A binder for this site on a MerR family transcriptional regulator has to cover a largely helical surface of aliphatic and aromatic side chains while accommodating the acidic residues among them. Burying nonpolar surface is generally favorable, but taking water away from a charge has a cost.

Target sequence: MRIGELAQASAVSRDTLRFYEQRGLIAAQRSANGYRDYPPEMVQLVLYIKTAQRLGFTLGEIGDSVAALWNAPDPDNAVAQLLRDKLQLIETRMRELDALRQELQLRLGQACPLNP

Starting minibinder, 70 residues: SKKAVKKAKKKFLKKRKETKKMMKKVAKKKKEGDDEEAEELEEKLFYLLDEAYAAALKYLLAMIIYLLSQ

Backbone model:
Amino acid sequence: MRIGELAQASAVSRDTLRFYEQRGLIAAQRSANGYRDYPPEMVQLVLYIKTAQRLGFTLGEIGDSVAALWNAPDPDNAVAQLLRDKLQLIETRMRELDALRQELQLRLGQACPLNP
Amino acid sequence: SKKAVKKAKKKFLKKRKETKKMMKKVAKKKKEGDDEEAEELEEKLFYLLDEAYAAALKYLLAMIIYLLSQ
Repeated sequence: MRIGELAQASAVSRDTLRFYEQRGLIAAQRSANGYRDYPPEMVQLVLYIKTAQRLGFTLGEIGDSVAALWNAPDPDNAVAQLLRDKLQLIETRMRELDALRQELQLRLGQACPLNP
Repeated sequence: SKKAVKKAKKKFLKKRKETKKMMKKVAKKKKEGDDEEAEELEEKLFYLLDEAYAAALKYLLAMIIYLLSQ
């Protein structure tokens, strides 16, 4: 199928699909006359990438994870480790956001000139 | 589903093995100086790499979705 048909079937923009392709997550097949052509099963792959992004995975994380999987002697353990690493990053971000929240609450409580 | 993850893993492992075998064939032909045959095998290797990458991506994403849906 052409890129416009893939975009419609997967409910993403053409720019999104070109971005996925630039990141190496999808690839067009060569047609005999030079057109980009995508196999029908590419729709499901695009929907999987979209779902992973909605779950908080970046395109960079997805791409790096595929590369790690290629070299892993135990692929199931490799995926589990990638998820543990993601959880640790999430926990770190949560602590940072909580610290920011507490600082903003303190500063808003201090910033009234009529109430020293 | 767990069944979908197992199917995707099996396809990934098969494609990874096929691609690595082809990589060895290409390297062997280059070492032997048979550059014309090596180029023909490299074209086949390009398509195998693309297929293996797609299989790896499907397996990874199926596993992520399964683990997060528990």

At the start, the binder's first helix lay against target L69, W70, P75 and D76, and its second ran across a broader surface that included target Y48, V66 and V79. All structures and outcomes described here were computed, and none was measured. Each round mutated the working design, meaning the best one so far.

## Round 1: D50V

With D50V, binding was predicted to improve greatly. The aspartate, in the second helix, had only grazed target A27, whereas valine packed against target E41 and M42. Binder F46 also gained contacts with target A27, A28 and Q29, though some packing elsewhere was lost. Replacing a negative charge with a nonpolar group near target E41 probably helped this end settle. The mutation was carried forward.

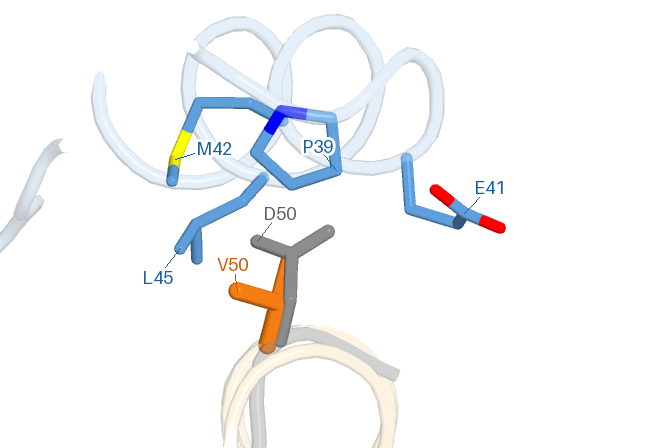
D50V beside target P39, E41, M42 and L45, with the old side chain gray, the new one orange and target residues blue. Here and below, any dashes link polar atoms that lie close in one sampled model; the description keeps to bonds found in a majority of the models.

## Round 2: L60R

The L60R change hurt predicted binding severely. Leucine had lightly touched target S65, V79 and L83, and with arginine the binder could not be placed reliably. A long, charged side chain probably did not suit these mostly nonpolar surroundings, and leucine stayed.

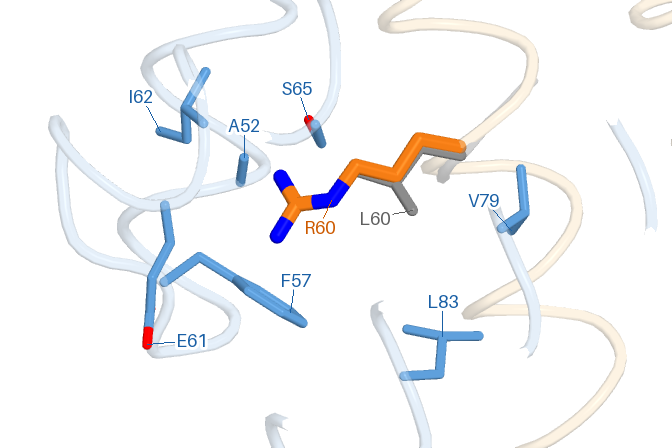
L60R with target F57, S65, V79 and L83.

## Round 3: R16Y

Predicted affinity for R16Y was much lower. From the first helix, arginine had hydrogen-bonded to the backbone of target L69, W70 and A72. Tyrosine kept only the bond and packing with W70. Binder K20 and Y59 also lost bonds to the target backbone, suggesting that the large, rigid ring disturbed the surrounding fit. It was dropped.

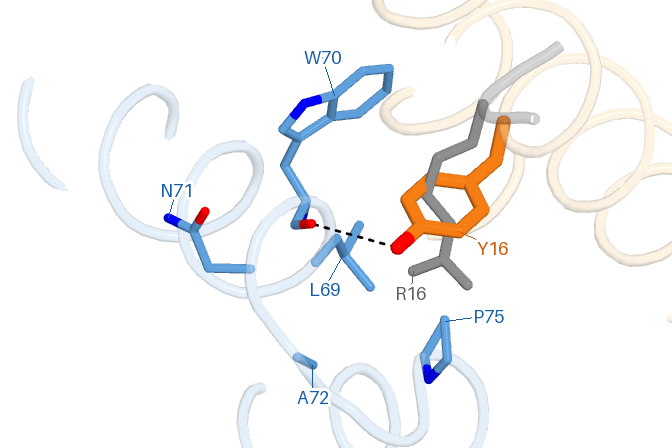
R16Y with target L69, W70 and A72.

## Round 4: R16M, Y47V, L57W

As a result of R16M, Y47V and L57W, modelled affinity fell sharply. Methionine lay against target W70 without arginine's hydrogen bonds, and position 47 shifted from target P39 to E41. Tryptophan reached target L45 and A52 but lost I49. Either lost bonds or crowding could have contributed, and the set was discarded.

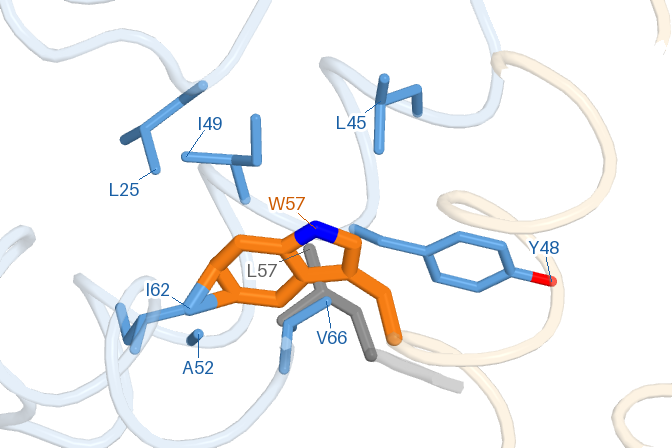
L57W among target L45, Y48, I49, A52, I62 and V66.

## Round 5: L49F, K58G, L61F

The variant carrying L49F, K58G and L61F was predicted to bind more weakly than the working design. Binder F49 reached target W70 and binder F61 added target L55, but glycine gave up most of lysine's contact with target Y48. Glycine also tends to destabilize helices, which may have outweighed the added packing. None was kept.

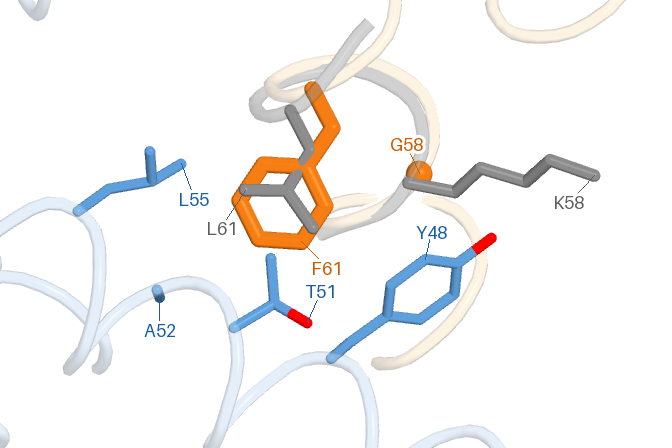
L61F and K58G with target Y48, T51, A52 and L55.

## Round 6: A56S, L61F, M63I

For A56S, L61F and M63I, computed binding deteriorated greatly, and the set was rejected. Positions 56 and 63 still touched target V66 and V79, respectively, while phenylalanine again added target L55 to the contacts with Y48, T51 and A52. These contacts did not explain the loss.

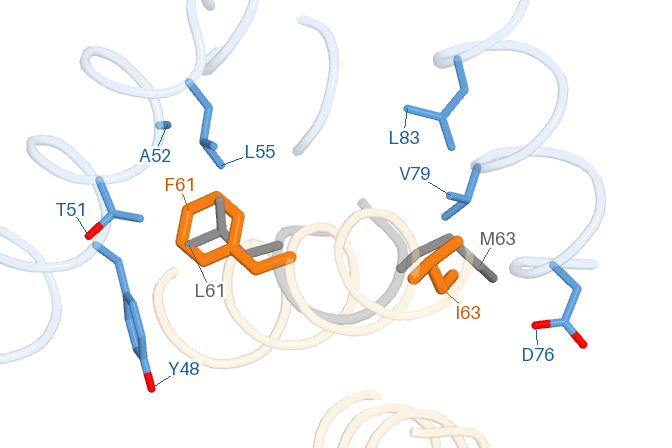
L61F and M63I with target Y48, L55, D76 and V79.

## Round 7: T19I, E51L, L61F

With T19I, E51L and L61F, binding was expected to be badly compromised. Leucine removed a negative charge near target E41, and all three positions kept their packing partners. However, binder K20 lost its hold on target W70, and binder L57 lost target I62. Every set containing L61F had fared poorly, although that mutation was never tested alone. The working design stood.

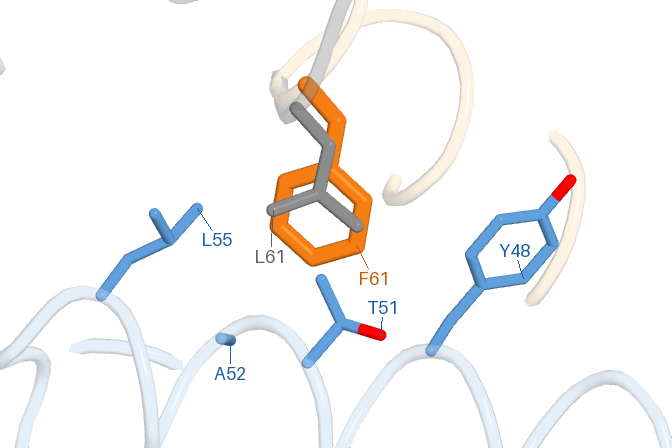
L61F beside target Y48, T51, A52 and L55.

## Round 8: T19M

The T19M change hurt modelled binding and was not kept. Both threonine and methionine rested against target W70, while binder E51 lost its packing with target E41. The contacts offered no clear cause, though the longer side chain found no new partner.

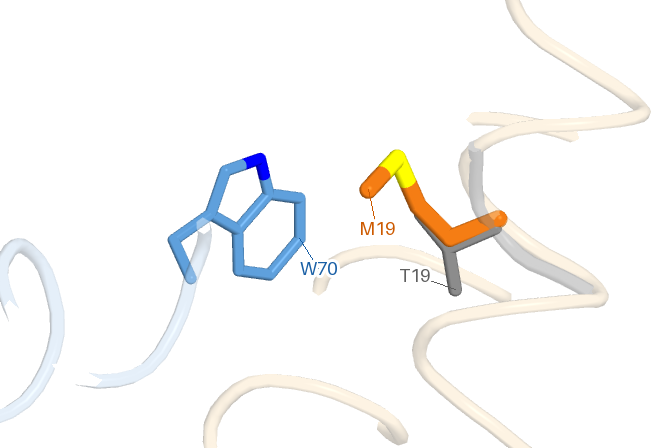
T19M beside target W70.

## Round 9: L13F, E43A, L67M

Predicted affinity for L13F, E43A and L67M was lower. Phenylalanine and methionine turned glancing contacts with target P75 and L83, respectively, into fuller packing, while position 43 stayed at the fringe of target Q29. The contacts left the decline unexplained, and the mutations were set aside.

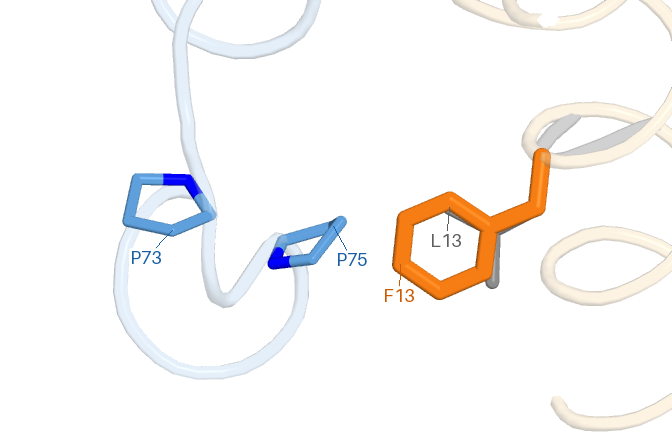
L13F near target P73 and P75.

## Round 10: M23V

After M23V, computed affinity held about level. Methionine had only brushed target W70, and valine made no lasting contact, so there was probably little to lose. Methionine was retained.

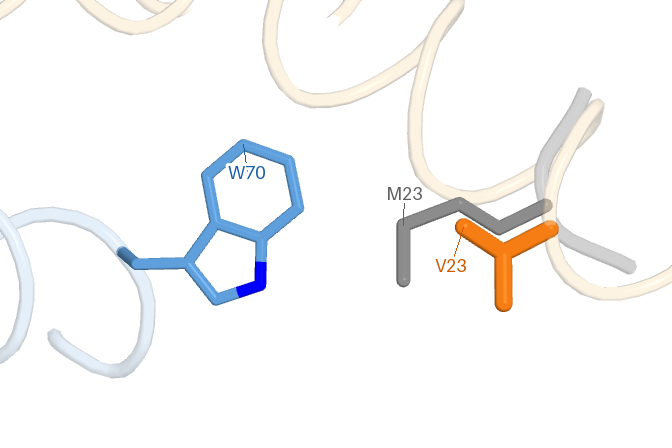
M23V with target W70.

## Round 11: L57V, K58M, Y59V

Built from the working design, the L57V, K58M and Y59V variant was the weaker predicted binder. Binder V57 kept target Y48 but lost I49, I62 and V66, and binder M58 still touched Y48. Binder V59 kept only target L69, giving up P75, V79 and the hydrogen bonds to D76. The valines were plausibly too short to cover these surfaces, and the set was dropped.

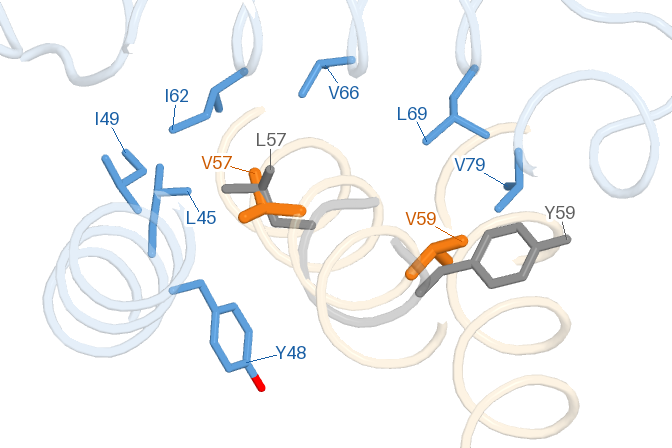
L57V and Y59V with target Y48, I49, I62, V66, L69 and V79.

## Round 12: Y47R, Y53A, I64T

For Y47R, Y53A and I64T, predicted binding improved over the working design. Arginine kept target P39 and added E41, bringing a positive charge toward that acid. Alanine kept target L45 but released V66, and threonine kept target F57 but released L83.

Meanwhile, binder V50, A56 and L60 gained packing with target L45, L69 and F57, respectively. Smaller side chains may have let the helix seat better, but no single mutation could be credited. All three were carried forward.

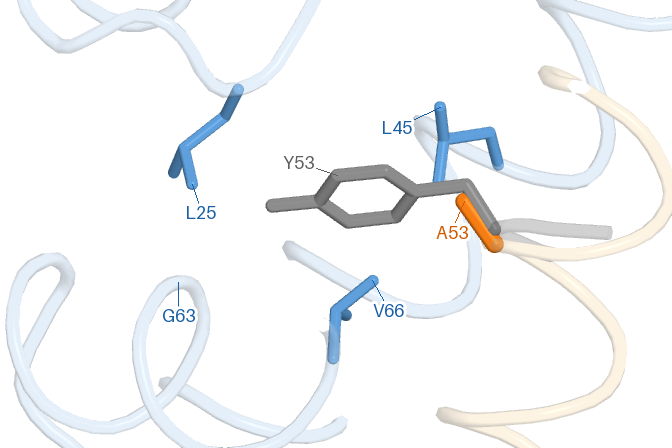
Y53A with target L25, L45, G63 and V66.

## Round 13: R16H, E43Q, L67M

With R16H, E43Q and L67M, binding was expected to stay about the same. Histidine bonded to the backbone of target W70 in place of L69 and A72, and binder K20 lost its own bond to W70. Glutamine only skimmed target Q29, while methionine packed against target L83. Arginine's exact bonding pattern thus seemed replaceable in this combination, but the set was not adopted.

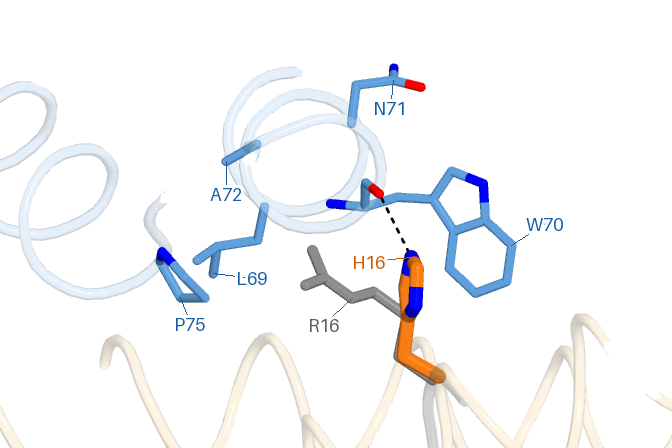
R16H with target L69, W70 and A72.

## Round 14: A52V

The binder's A52V change was neutral for predicted binding. Valine packed against target W70, which alanine had scarcely reached, but more contact with that ring brought no evident benefit. Alanine stayed.

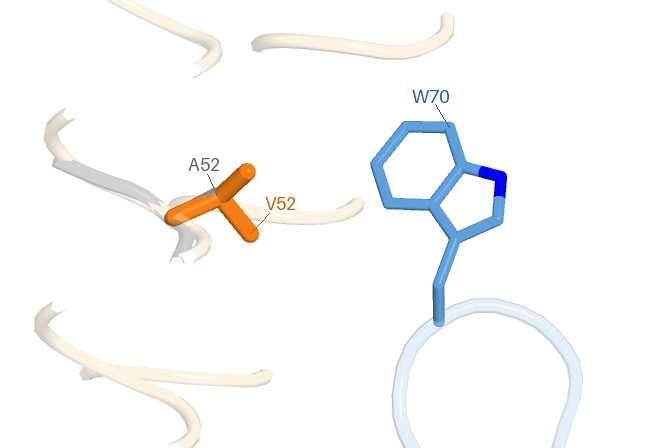
Binder A52V beside target W70.

## Round 15: E51D, A54P, L60Q

Computed affinity for E51D, A54P and L60Q was far lower. Aspartate kept a negative charge near target E41, proline added contact with that residue, and glutamine exchanged target F57 for S65. Binder R47 also lost its packing with target P39 and E41. Proline may have distorted the helix, and a polar amide probably replaced leucine poorly. The set was rejected.

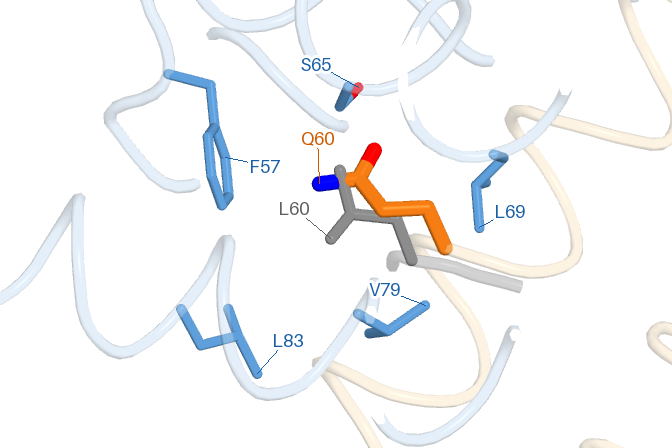
L60Q with target F57, S65, L69, V79 and L83.

## Round 16: Y59M

Following Y59M, modelled affinity held. Methionine lost tyrosine's hydrogen bonds to target D76 and its contact with L69, yet packed against P75, D76 and V79. This suggested that nonpolar reach could serve here without those bonds. Tyrosine remained in the working design.

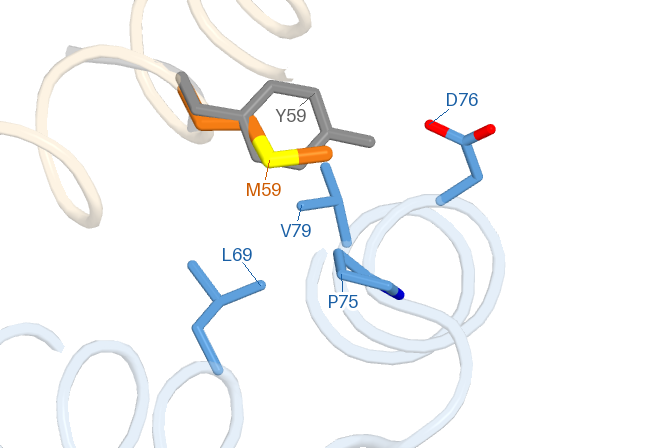
Y59M with target L69, P75, D76 and V79.

## Round 17: A53F, Y59L, L61I

The A53F, Y59L and L61I variant was predicted to be neither stronger nor weaker than the working design. Phenylalanine added target L25 and V66, isoleucine added target L55, and binder R47 formed a salt bridge with target E41. Binder L59 lost the bonds to target D76 and only grazed L69, P75 and V79. Gains and losses may have cancelled, and nothing was carried forward.

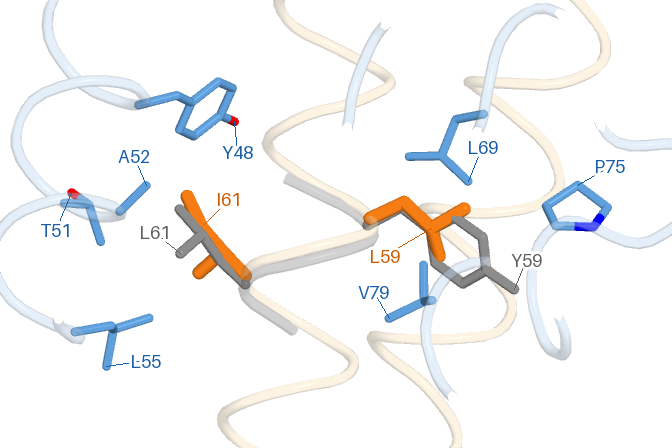
L61I and Y59L with target Y48, T51, L55, L69, P75 and V79.

## Round 18: R16L, K58L, L60Y

For R16L, K58L and L60Y, predicted binding deteriorated drastically, and no dependable bound arrangement emerged. The original residues had touched target W70, Y48 and F57, respectively. Leucine could not supply arginine's side-chain hydrogen bonds, and tyrosine may have been too bulky at position 60, but the cause remained uncertain. The set was discarded.

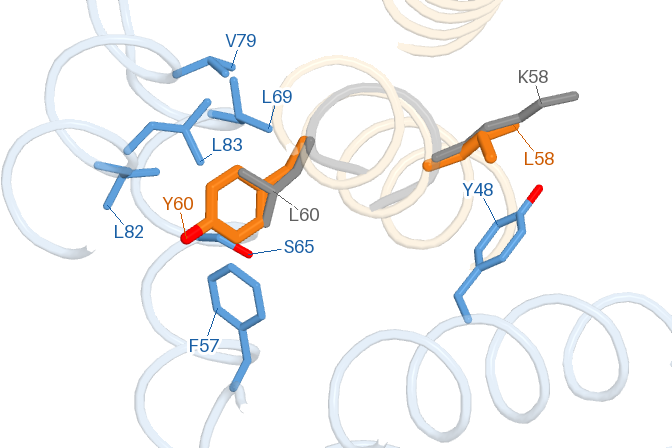
L60Y and K58L with target Y48, F57, S65, V79 and L83.

## Round 19: K58Q

With K58Q, binding was expected to be essentially untouched. Glutamine preserved lysine's packing against target Y48 and added a hydrogen bond to it, perhaps merely replacing one with water. Lysine was retained.

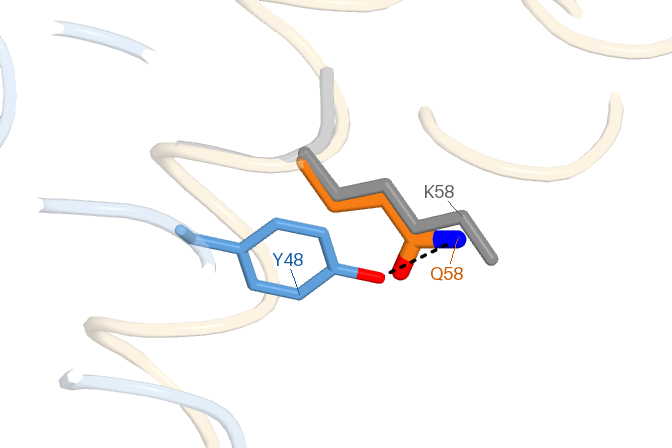
K58Q beside target Y48.

## The resulting design and the target's preferences

The best design came from round 12 and carried D50V, Y47R, Y53A and I64T. It was predicted to bind far better than the start, with a confidently modelled interface.

Final sequence: SKKAVKKAKKKFLKKRKETKKMMKKVAKKKKEGDDEEAEELEEKLFRLLVEAAAAALKYLLAMTIYLLSQ

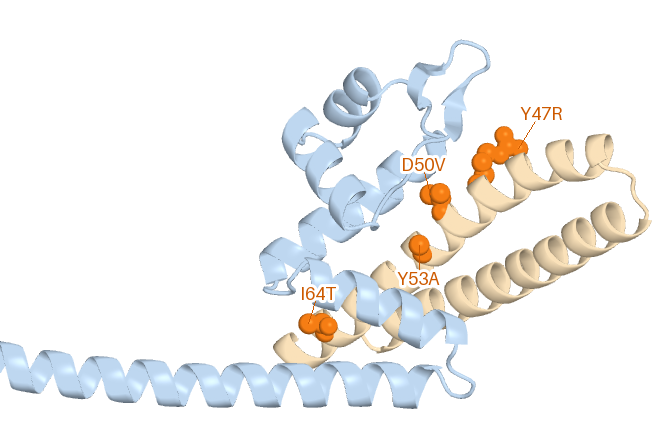
The final complex, with the target pale blue, the binder pale orange and side chains that differ from the start as orange spheres.

The predictions favored a mostly nonpolar face on the binder's second helix. The clearest preference was for valine over aspartate at position 50, against target E41, M42 and L45. Binder L57 covered target Y48, I49, I62 and V66, binder L60 met target F57, and binder L61 lay against target Y48, T51 and A52. Position 59 accepted tyrosine or methionine, both long enough to pack against target P75 and V79. Arginine at 47 with small residues at 53 and 64 was favored as a group.

On the first helix, the predictions favored threonine over methionine at 19 and a hydrogen-bond donor at 16 that fitted the target backbone around W70. Arginine served, as did histidine in one combination, while tyrosine did not.

They argued against arginine at 60 and, less directly because other mutations came along, against glutamine or tyrosine at 60, phenylalanine at 61, valine or tryptophan at 57, and glycine or proline within the second helix. Added contact alone often brought no predicted gain.